# Substitutions in a nanobody against a DUF469 protein

The surface this nanobody covers, on a DUF469 domain-containing protein from Gammaproteobacteria, combines a glycine-rich strand, its neighbouring strand and a helix bearing hydrophobic and acidic side chains. All structures and binding outcomes here are computed predictions, not measurements.

Target sequence: MTTNRSKRLRKKLYVGEFQVLGFAFSCKVNADDDTQYDVLLDSFIDFIESRNLVMGGGANHESFDGFVVAEGRYDSATDEDRAAVEKWLNEHAICSQVQVEALVDINHGE

Starting binder: EVQLLESGGGEVQPGGSLRLSCAASGFPFEVANMSWYRQAPGKQREWVSIISYNGRTNYAESVKGRFTISRDNAKNTLYLQMSSLRAEDTAVYYCARVRLFGSSGGNEGYVDYWGQGTLVTVKP

Predicted starting complex, target first:
């Protein structure tokens, strides 16, 4: 059953079939020098982009965290993306204590 | 489309204060890292400050203790409170959205959108 709202309004409000989901992640970083740290960041960006994802986030020599969303305006990140990020971070030599949070609505907080 | 619109620049005496604002639209502001950069006449653009999506802040050494970055997610607005201003703070100040920032300070390679800038002049 369709909602009472028009398709145009649902697009404007990012609801219904136009809901957009993303997820947060965090981990600890143990880098010996800036080279290891820069390699982590550059490699992670390459990985994220290979899945048509974008992110905001940051790191220092102790931690790395961010929020991941899909590239398209109405595209959502998926649980498969969450699993891929978790696997990637767990396999990276300087990352530990990896946590990848559940999908949430990026516009409405759920 | 992403828009970043700075305001609040102007002329001020040494030791004075200004508050810059950056109105953001076209993206989910609350999940973005936001940063201030500045460019003095004849110099390369330099990083000033960053506030992460989750509220963590960092500052260039030259402004630490004098400038405060903040954000208001309800208003989609980034702020830079500047105090104890000096002649060397004269520059065009740019709001920027940053994908990532690293331990080596502000890396412009991770900036994906720039504002138009607002001029701050500290009189000699």
């Amino acid at each position: 059953m369709t909602t009472n709202r028009s398709k145009r309004l649902r697009k404007k409000l990012y609801v219904g079939e136009f809901q957009v989901l993303g997820f947060a992640f965090s981990c600890k970083v143990n880098a010996d020098d800036d080279t290891q740290y820069d390699v982590l960041l550059d490699s992670f960006i390459d990985f994220i982009e290979s899945r048509n994802l974008v992110m905001g986030g940051g790191a220092n020599h102790e931690s790395f965290d961010g929020f991941v969303v899909a590239e398209g305006r109405y595209d959502s990140a998926t649980d498969e993306d969450r699993a891929a990020v978790e696997k990637w971070l767990n396999e990276h030599a300087i990352c530990s204590q990896v946590q990848v949070e559940a999908l949430v609505d990026i516009n409405h907080g759920e | 489309e992403v828009q970043l619109l700075e305001s609040g620049g102007g002329e001020v005496q040494p030791g004075g204060s200004l508050r810059l604002s950056c109105a953001a639209s076209g993206f989910p502001f609350e999940v973005a890292n936001m940063s201030w950069y500045r460019q003095a006449p004849g110099k390369q653009r330099e990083w000033v400050s960053i506030i992460s999506y989750n509220g963590r802040t960092n500052y260039a050494e030259s402004v630490k203790g004098r400038f405060t970055i903040s954000r208001d997610n309800a208003k989609n607005t980034l702020y830079l409170q500047m105090s104890s201003l000096r002649a060397e703070d004269t520059a065009v100040y740019y709001c920027a959205r940053v994908r990532l920032f690293g331990s080596s300070g502000g890396n412009e390679g991770y900036v994906d959108y720039w504002g138009q800038g607002t001029l701050v002049t500290v009189k000699p």

Numbering is sequential along each chain, without an antibody scheme. Initially, binder R99 and F101 in CDR3 pair backbone to backbone with the target strand at G57 and A59, while CDR1 and CDR2 lie over target F67. Each mutant is built on the running best and compared with it.

1. Relative to the starting design, Y53F is predicted to disfavor complex formation. This CDR2 tyrosine lies against target G57 and F67 and hydrogen-bonds to target D65 and the G66 backbone. Phenylalanine lacks the hydroxyl, a plausible cause, although the mutant yields no reliable pose to inspect.

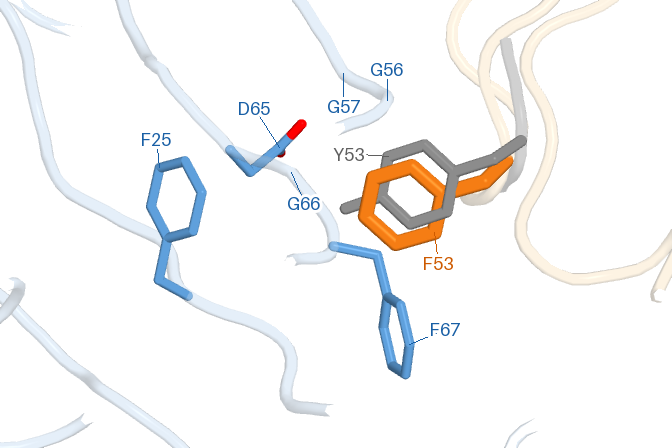
Y53F, with the old side chain gray, the new one orange, and target residues including D65, G66 and F67 blue. Throughout, dashed lines are the polar contacts of just the one model drawn; only those that persist from model to model count as bonds in the text.

2. L100Y makes the binder engage the target worse in the model. The CDR3 leucine nestles among target L41, I45, M55 and G57. The mutant cannot be placed with confidence, but tyrosine may be too bulky for this hydrophobic patch.

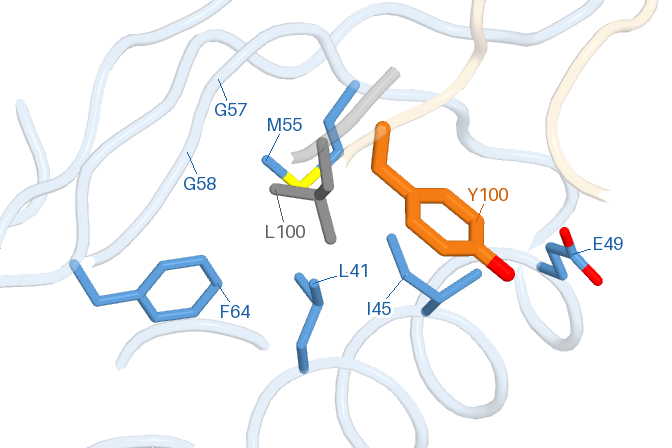
L100Y near target L41, I45, M55 and F64.

3. Were the binder to take on L100D, the expected result would be weaker binding. Again no dependable pose emerges. Aspartate would bring a charge into the same hydrophobic patch, where shedding its water is probably costly.

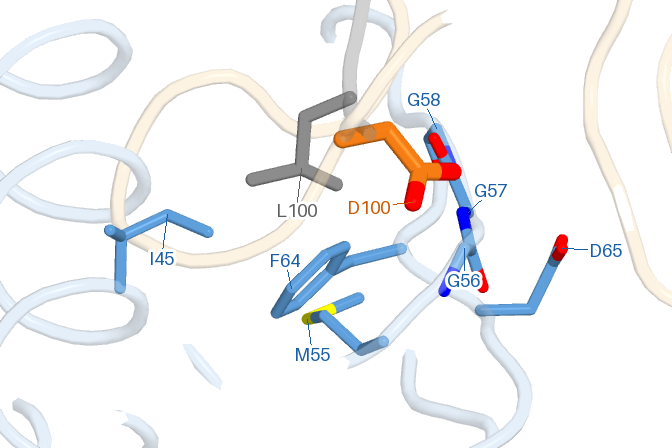
L100D laid onto the earlier pose, near target I45, M55 and F64.

4. With R56H+G102Y, the binder is predicted to hold the target more loosely. R56 in CDR2 hydrogen-bonds to target S63 and forms a salt bridge with target D65, while G102 in CDR3 grazes target Y37, L41 and A59. Lost charge or added bulk could be responsible, and the new pose is uncertain.

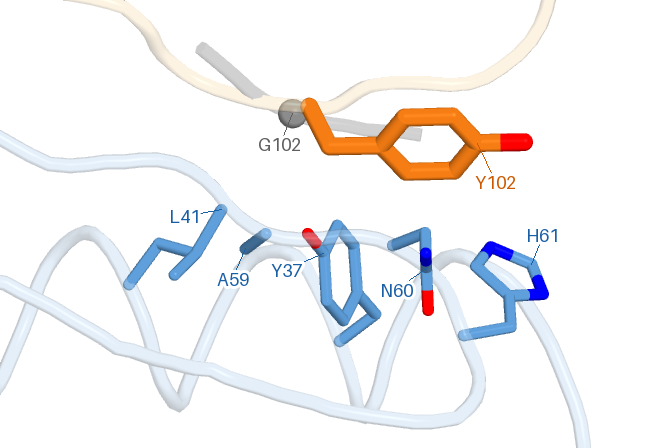
G102Y near target Y37, L41 and A59.

5. F101I is predicted to leave binding about unchanged. Isoleucine keeps the backbone hydrogen bonds to target G57 and A59 but loses the ring's packing against target G57 and G58, while binder S103 gains a hydrogen bond to target D38. The ring appears dispensable, but the substitution is not carried forward.

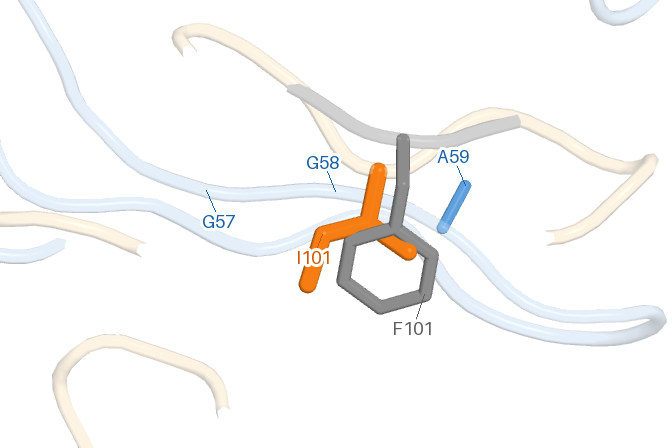
F101I beside target G57, G58 and A59.

6. The computed outcome of N33H+G102E is a less stable complex. N33 in CDR1 rests on target G56 and G57 and hydrogen-bonds to the latter's backbone. Histidine may fit poorly there, or glutamate may be unwelcome near the acidic helix; no trustworthy pose settles it. The starting design remains the running best.

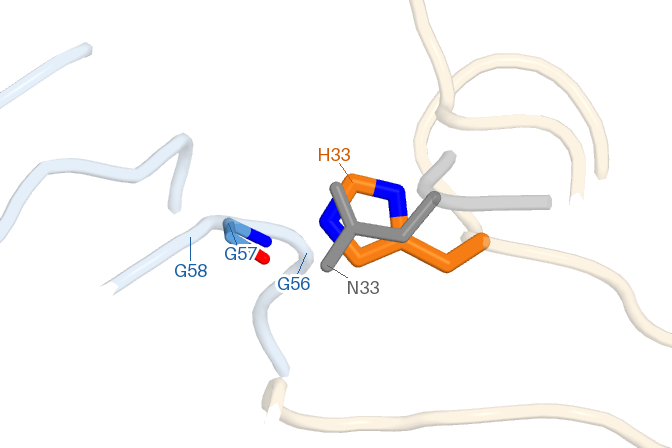
N33H beside target G56, G57 and G58.

7. Relative to the running best, G109K is predicted to favor complex formation. This CDR3 glycine has no steady contact, whereas lysine forms a salt bridge with target D42, the likely source of the gain. Binder L100 also reaches target F64, and binder S103 meets target N60 and pairs with the target A59 backbone. G109K is carried forward.

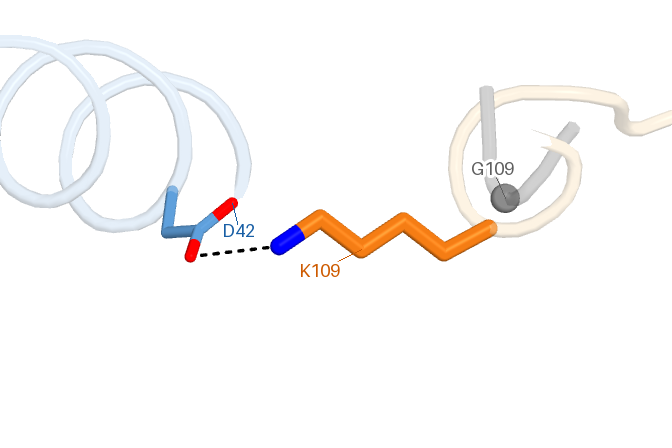
G109K with target D42.

8. G102L makes the binder engage the target better in the model, and it is kept. Glycine brushes target Y37 and A59, and leucine adds only a light touch on target L41. A few contacts vanish elsewhere, including the hydrogen bond from binder Y53 to target G66, so the contacts do not explain the gain.

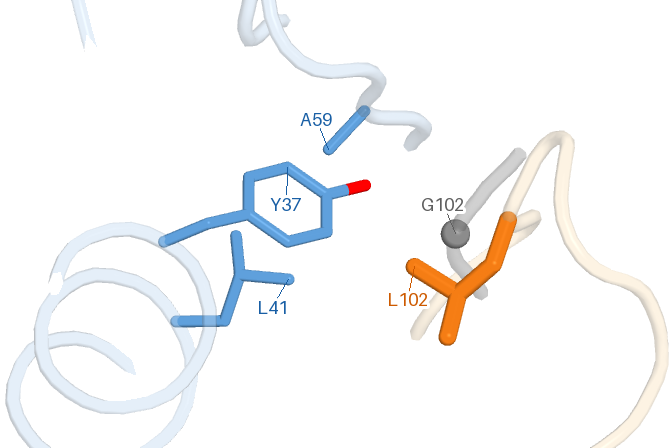
G102L near target Y37, L41 and A59.

9. Were the binder to take on Y53L+L100P, the predicted result would be a large loss of binding. The pose shifts: binder residue 53 gives up its hydrogen bond to target D65 and moves toward target V54, M55 and V69, while the proline touches only target I45. CDR1 loses its packing against target F67 and I106. Proline may distort CDR3, but neither substitution is tested alone.

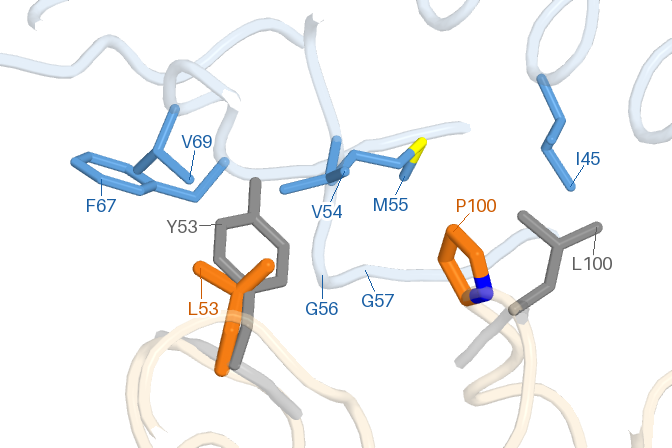
Y53L+L100P, with the old binder laid onto the new pose, near target I45, V54, M55 and V69.

10. With E30D+N54F, the modelled binder holds the target far more loosely. Before and after, residue 30 in CDR1 only skims target I106 and N107, and residue 54 in CDR2 skims target D65. The harm may be indirect, since hydrogen bonds from binder Y53 to target D65 and from binder R99 to target G57 disappear.

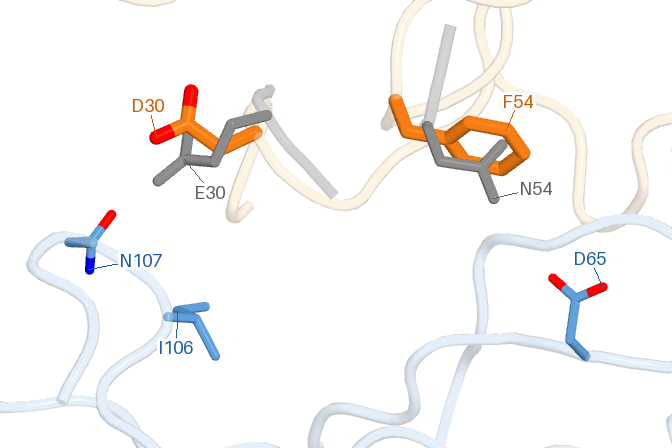
E30D+N54F near target D65, I106 and N107.

11. F101K is predicted to weaken binding greatly. The backbone hydrogen bonds to target G57 and A59 persist, so the contacts offer no explanation. Since isoleucine is tolerated in mutant 5, one inference is that this position prefers a nonpolar side chain to a charged one.

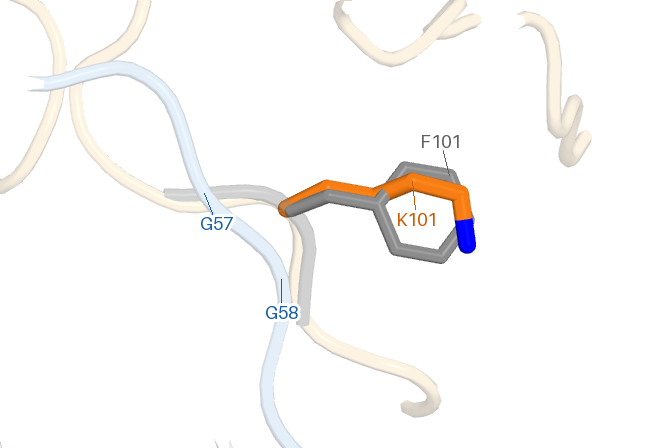
F101K beside target G57 and G58.

12. The computed outcome of A32M is a more stable complex. The CDR1 alanine makes no lasting contact, but methionine reaches target M55 and G56. Its long, flexible, nonpolar side chain probably covers strand surface that a methyl group cannot. A32M joins G109K and G102L in the running best.

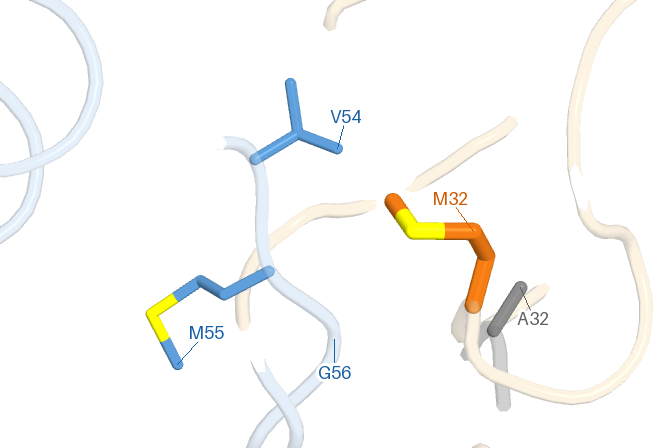
A32M beside target V54, M55 and G56.

13. Relative to the running best, Y53F+Y110D is predicted to disfavor complex formation strongly. Phenylalanine preserves the packing of binder residue 53 but not its hydrogen bond to target D65. Y110 in CDR3 hydrogen-bonds to target D42 and leans on target I45, and aspartate does neither. Both substitutions could contribute.

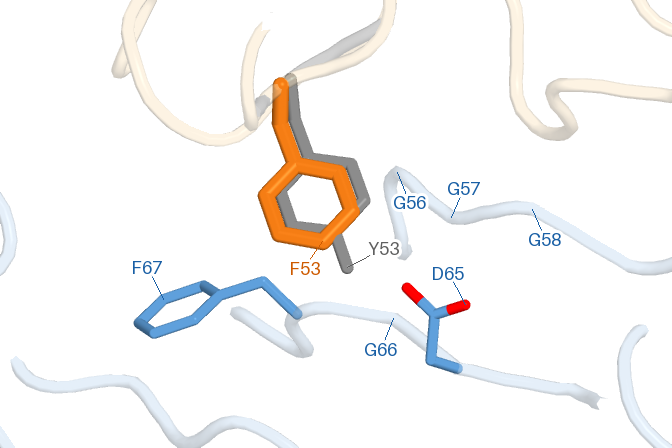
Y53F near target G57, D65, G66 and F67.

14. Y110D alone makes the binder engage the target worse in the model. Its contacts with target D42 and I45 again vanish, and binder L100 loses target I45, M55 and G57. The acidic helix plausibly repels aspartate. The loss is smaller than in mutant 13, suggesting that Y53F adds its own cost there.

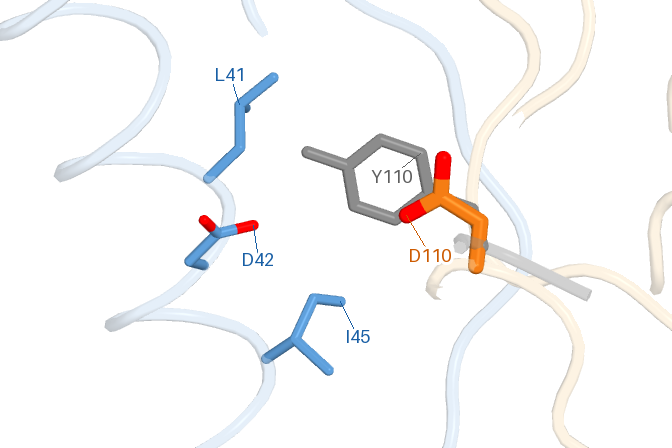
Y110D near target L41, D42 and I45.

15. Were the binder to take on L100A, little change in binding would be expected. Of leucine's target partners L41, I45, M55 and G57, alanine retains only L41, and binder R99 loses its backbone bond to target G57. Binder N33, F101 and L102 gain packing, which may compensate. The running best keeps leucine.

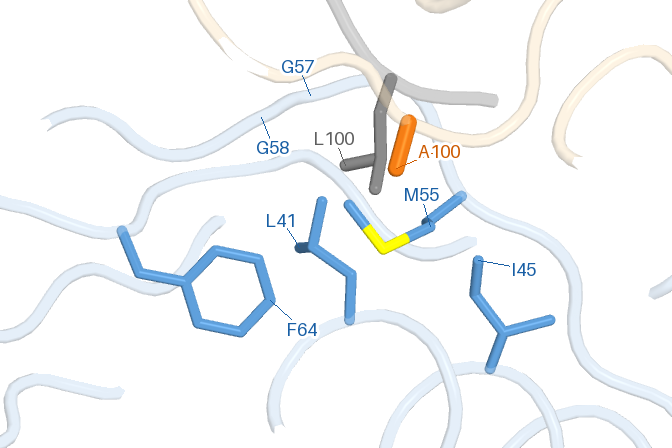
L100A near target L41, I45, M55 and G57.

16. With E30W+Y53S, the binder is predicted to hold the target more tightly. Where glutamate only skims the surface, tryptophan lies against target F67 and I106 and hydrogen-bonds to the I106 backbone. Serine gives up all of the tyrosine's steady contacts, and binder L102 gains packing on target A59. The new ring may make up for the old one, but neither substitution is isolated. Both are carried forward.

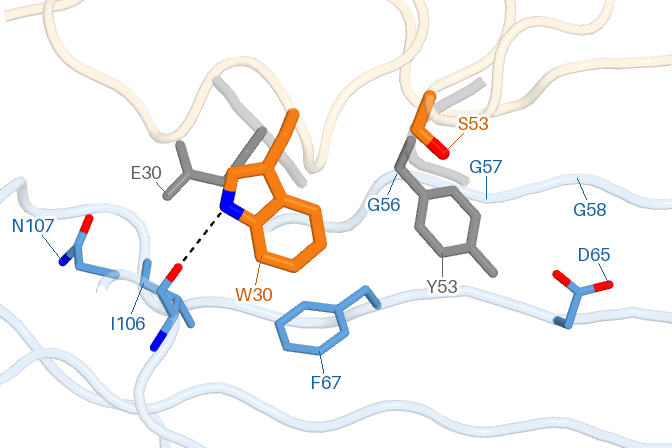
E30W+Y53S near target G57, D65, F67 and I106.

17. N33Q is predicted to weaken binding greatly. Glutamine keeps the hydrogen bond to the target G57 backbone and even adds packing there, yet binder L102 loses its packing on target A59, as does binder Y110 on target I45. The extra methylene may nudge CDR3 out of position, and asparagine stays.

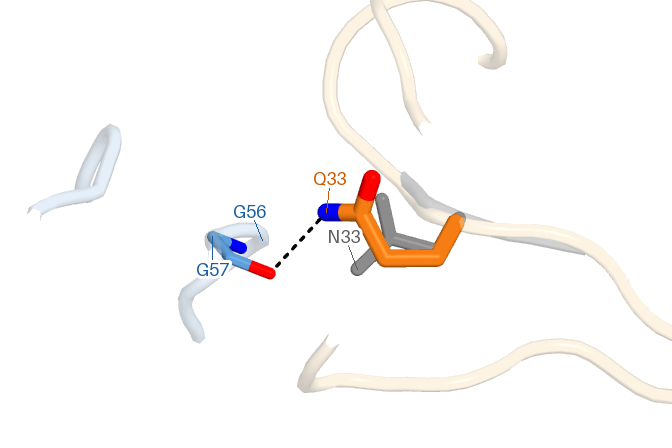
N33Q beside target G56 and G57.

The best design overall is mutant 16, carrying E30W+A32M+Y53S+G102L+G109K. It is predicted to bind far better than the start, with a confidently modelled interface.

Final binder: EVQLLESGGGEVQPGGSLRLSCAASGFPFWVMNMSWYRQAPGKQREWVSIISSNGRTNYAESVKGRFTISRDNAKNTLYLQMSSLRAEDTAVYYCARVRLFLSSGGNEKYVDYWGQGTLVTVKP

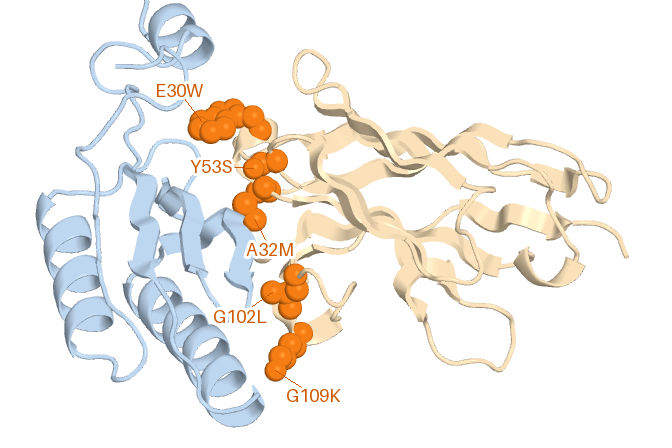
The final complex, with the target pale blue, the binder pale orange and side chains that differ from the start as orange spheres.

The predictions favor a binder that pairs with the target's glycine-rich strand through the backbones of residues 99 and 101, with a short amide, N33, alongside. Toward the helix they favor positive charges, binder R99 for target E49 and K109 for target D42, plus Y110 spanning target D42 and I45. Nonpolar residues suit the binder positions between: leucine or alanine at 100, phenylalanine or isoleucine at 101, and leucine at 102. In CDR1 they favor methionine at 32 and hydrophobic cover for target F67 and I106. At binder position 53, tyrosine fares better than phenylalanine, although serine works when paired with W30.

The predictions argue against tyrosine or aspartate at binder position 100, lysine at 101, aspartate at 110 and glutamine at 33. Along this strand, keeping the hydrogen bonds is not enough to preserve predicted binding, so side-chain size and charge deserve equal attention.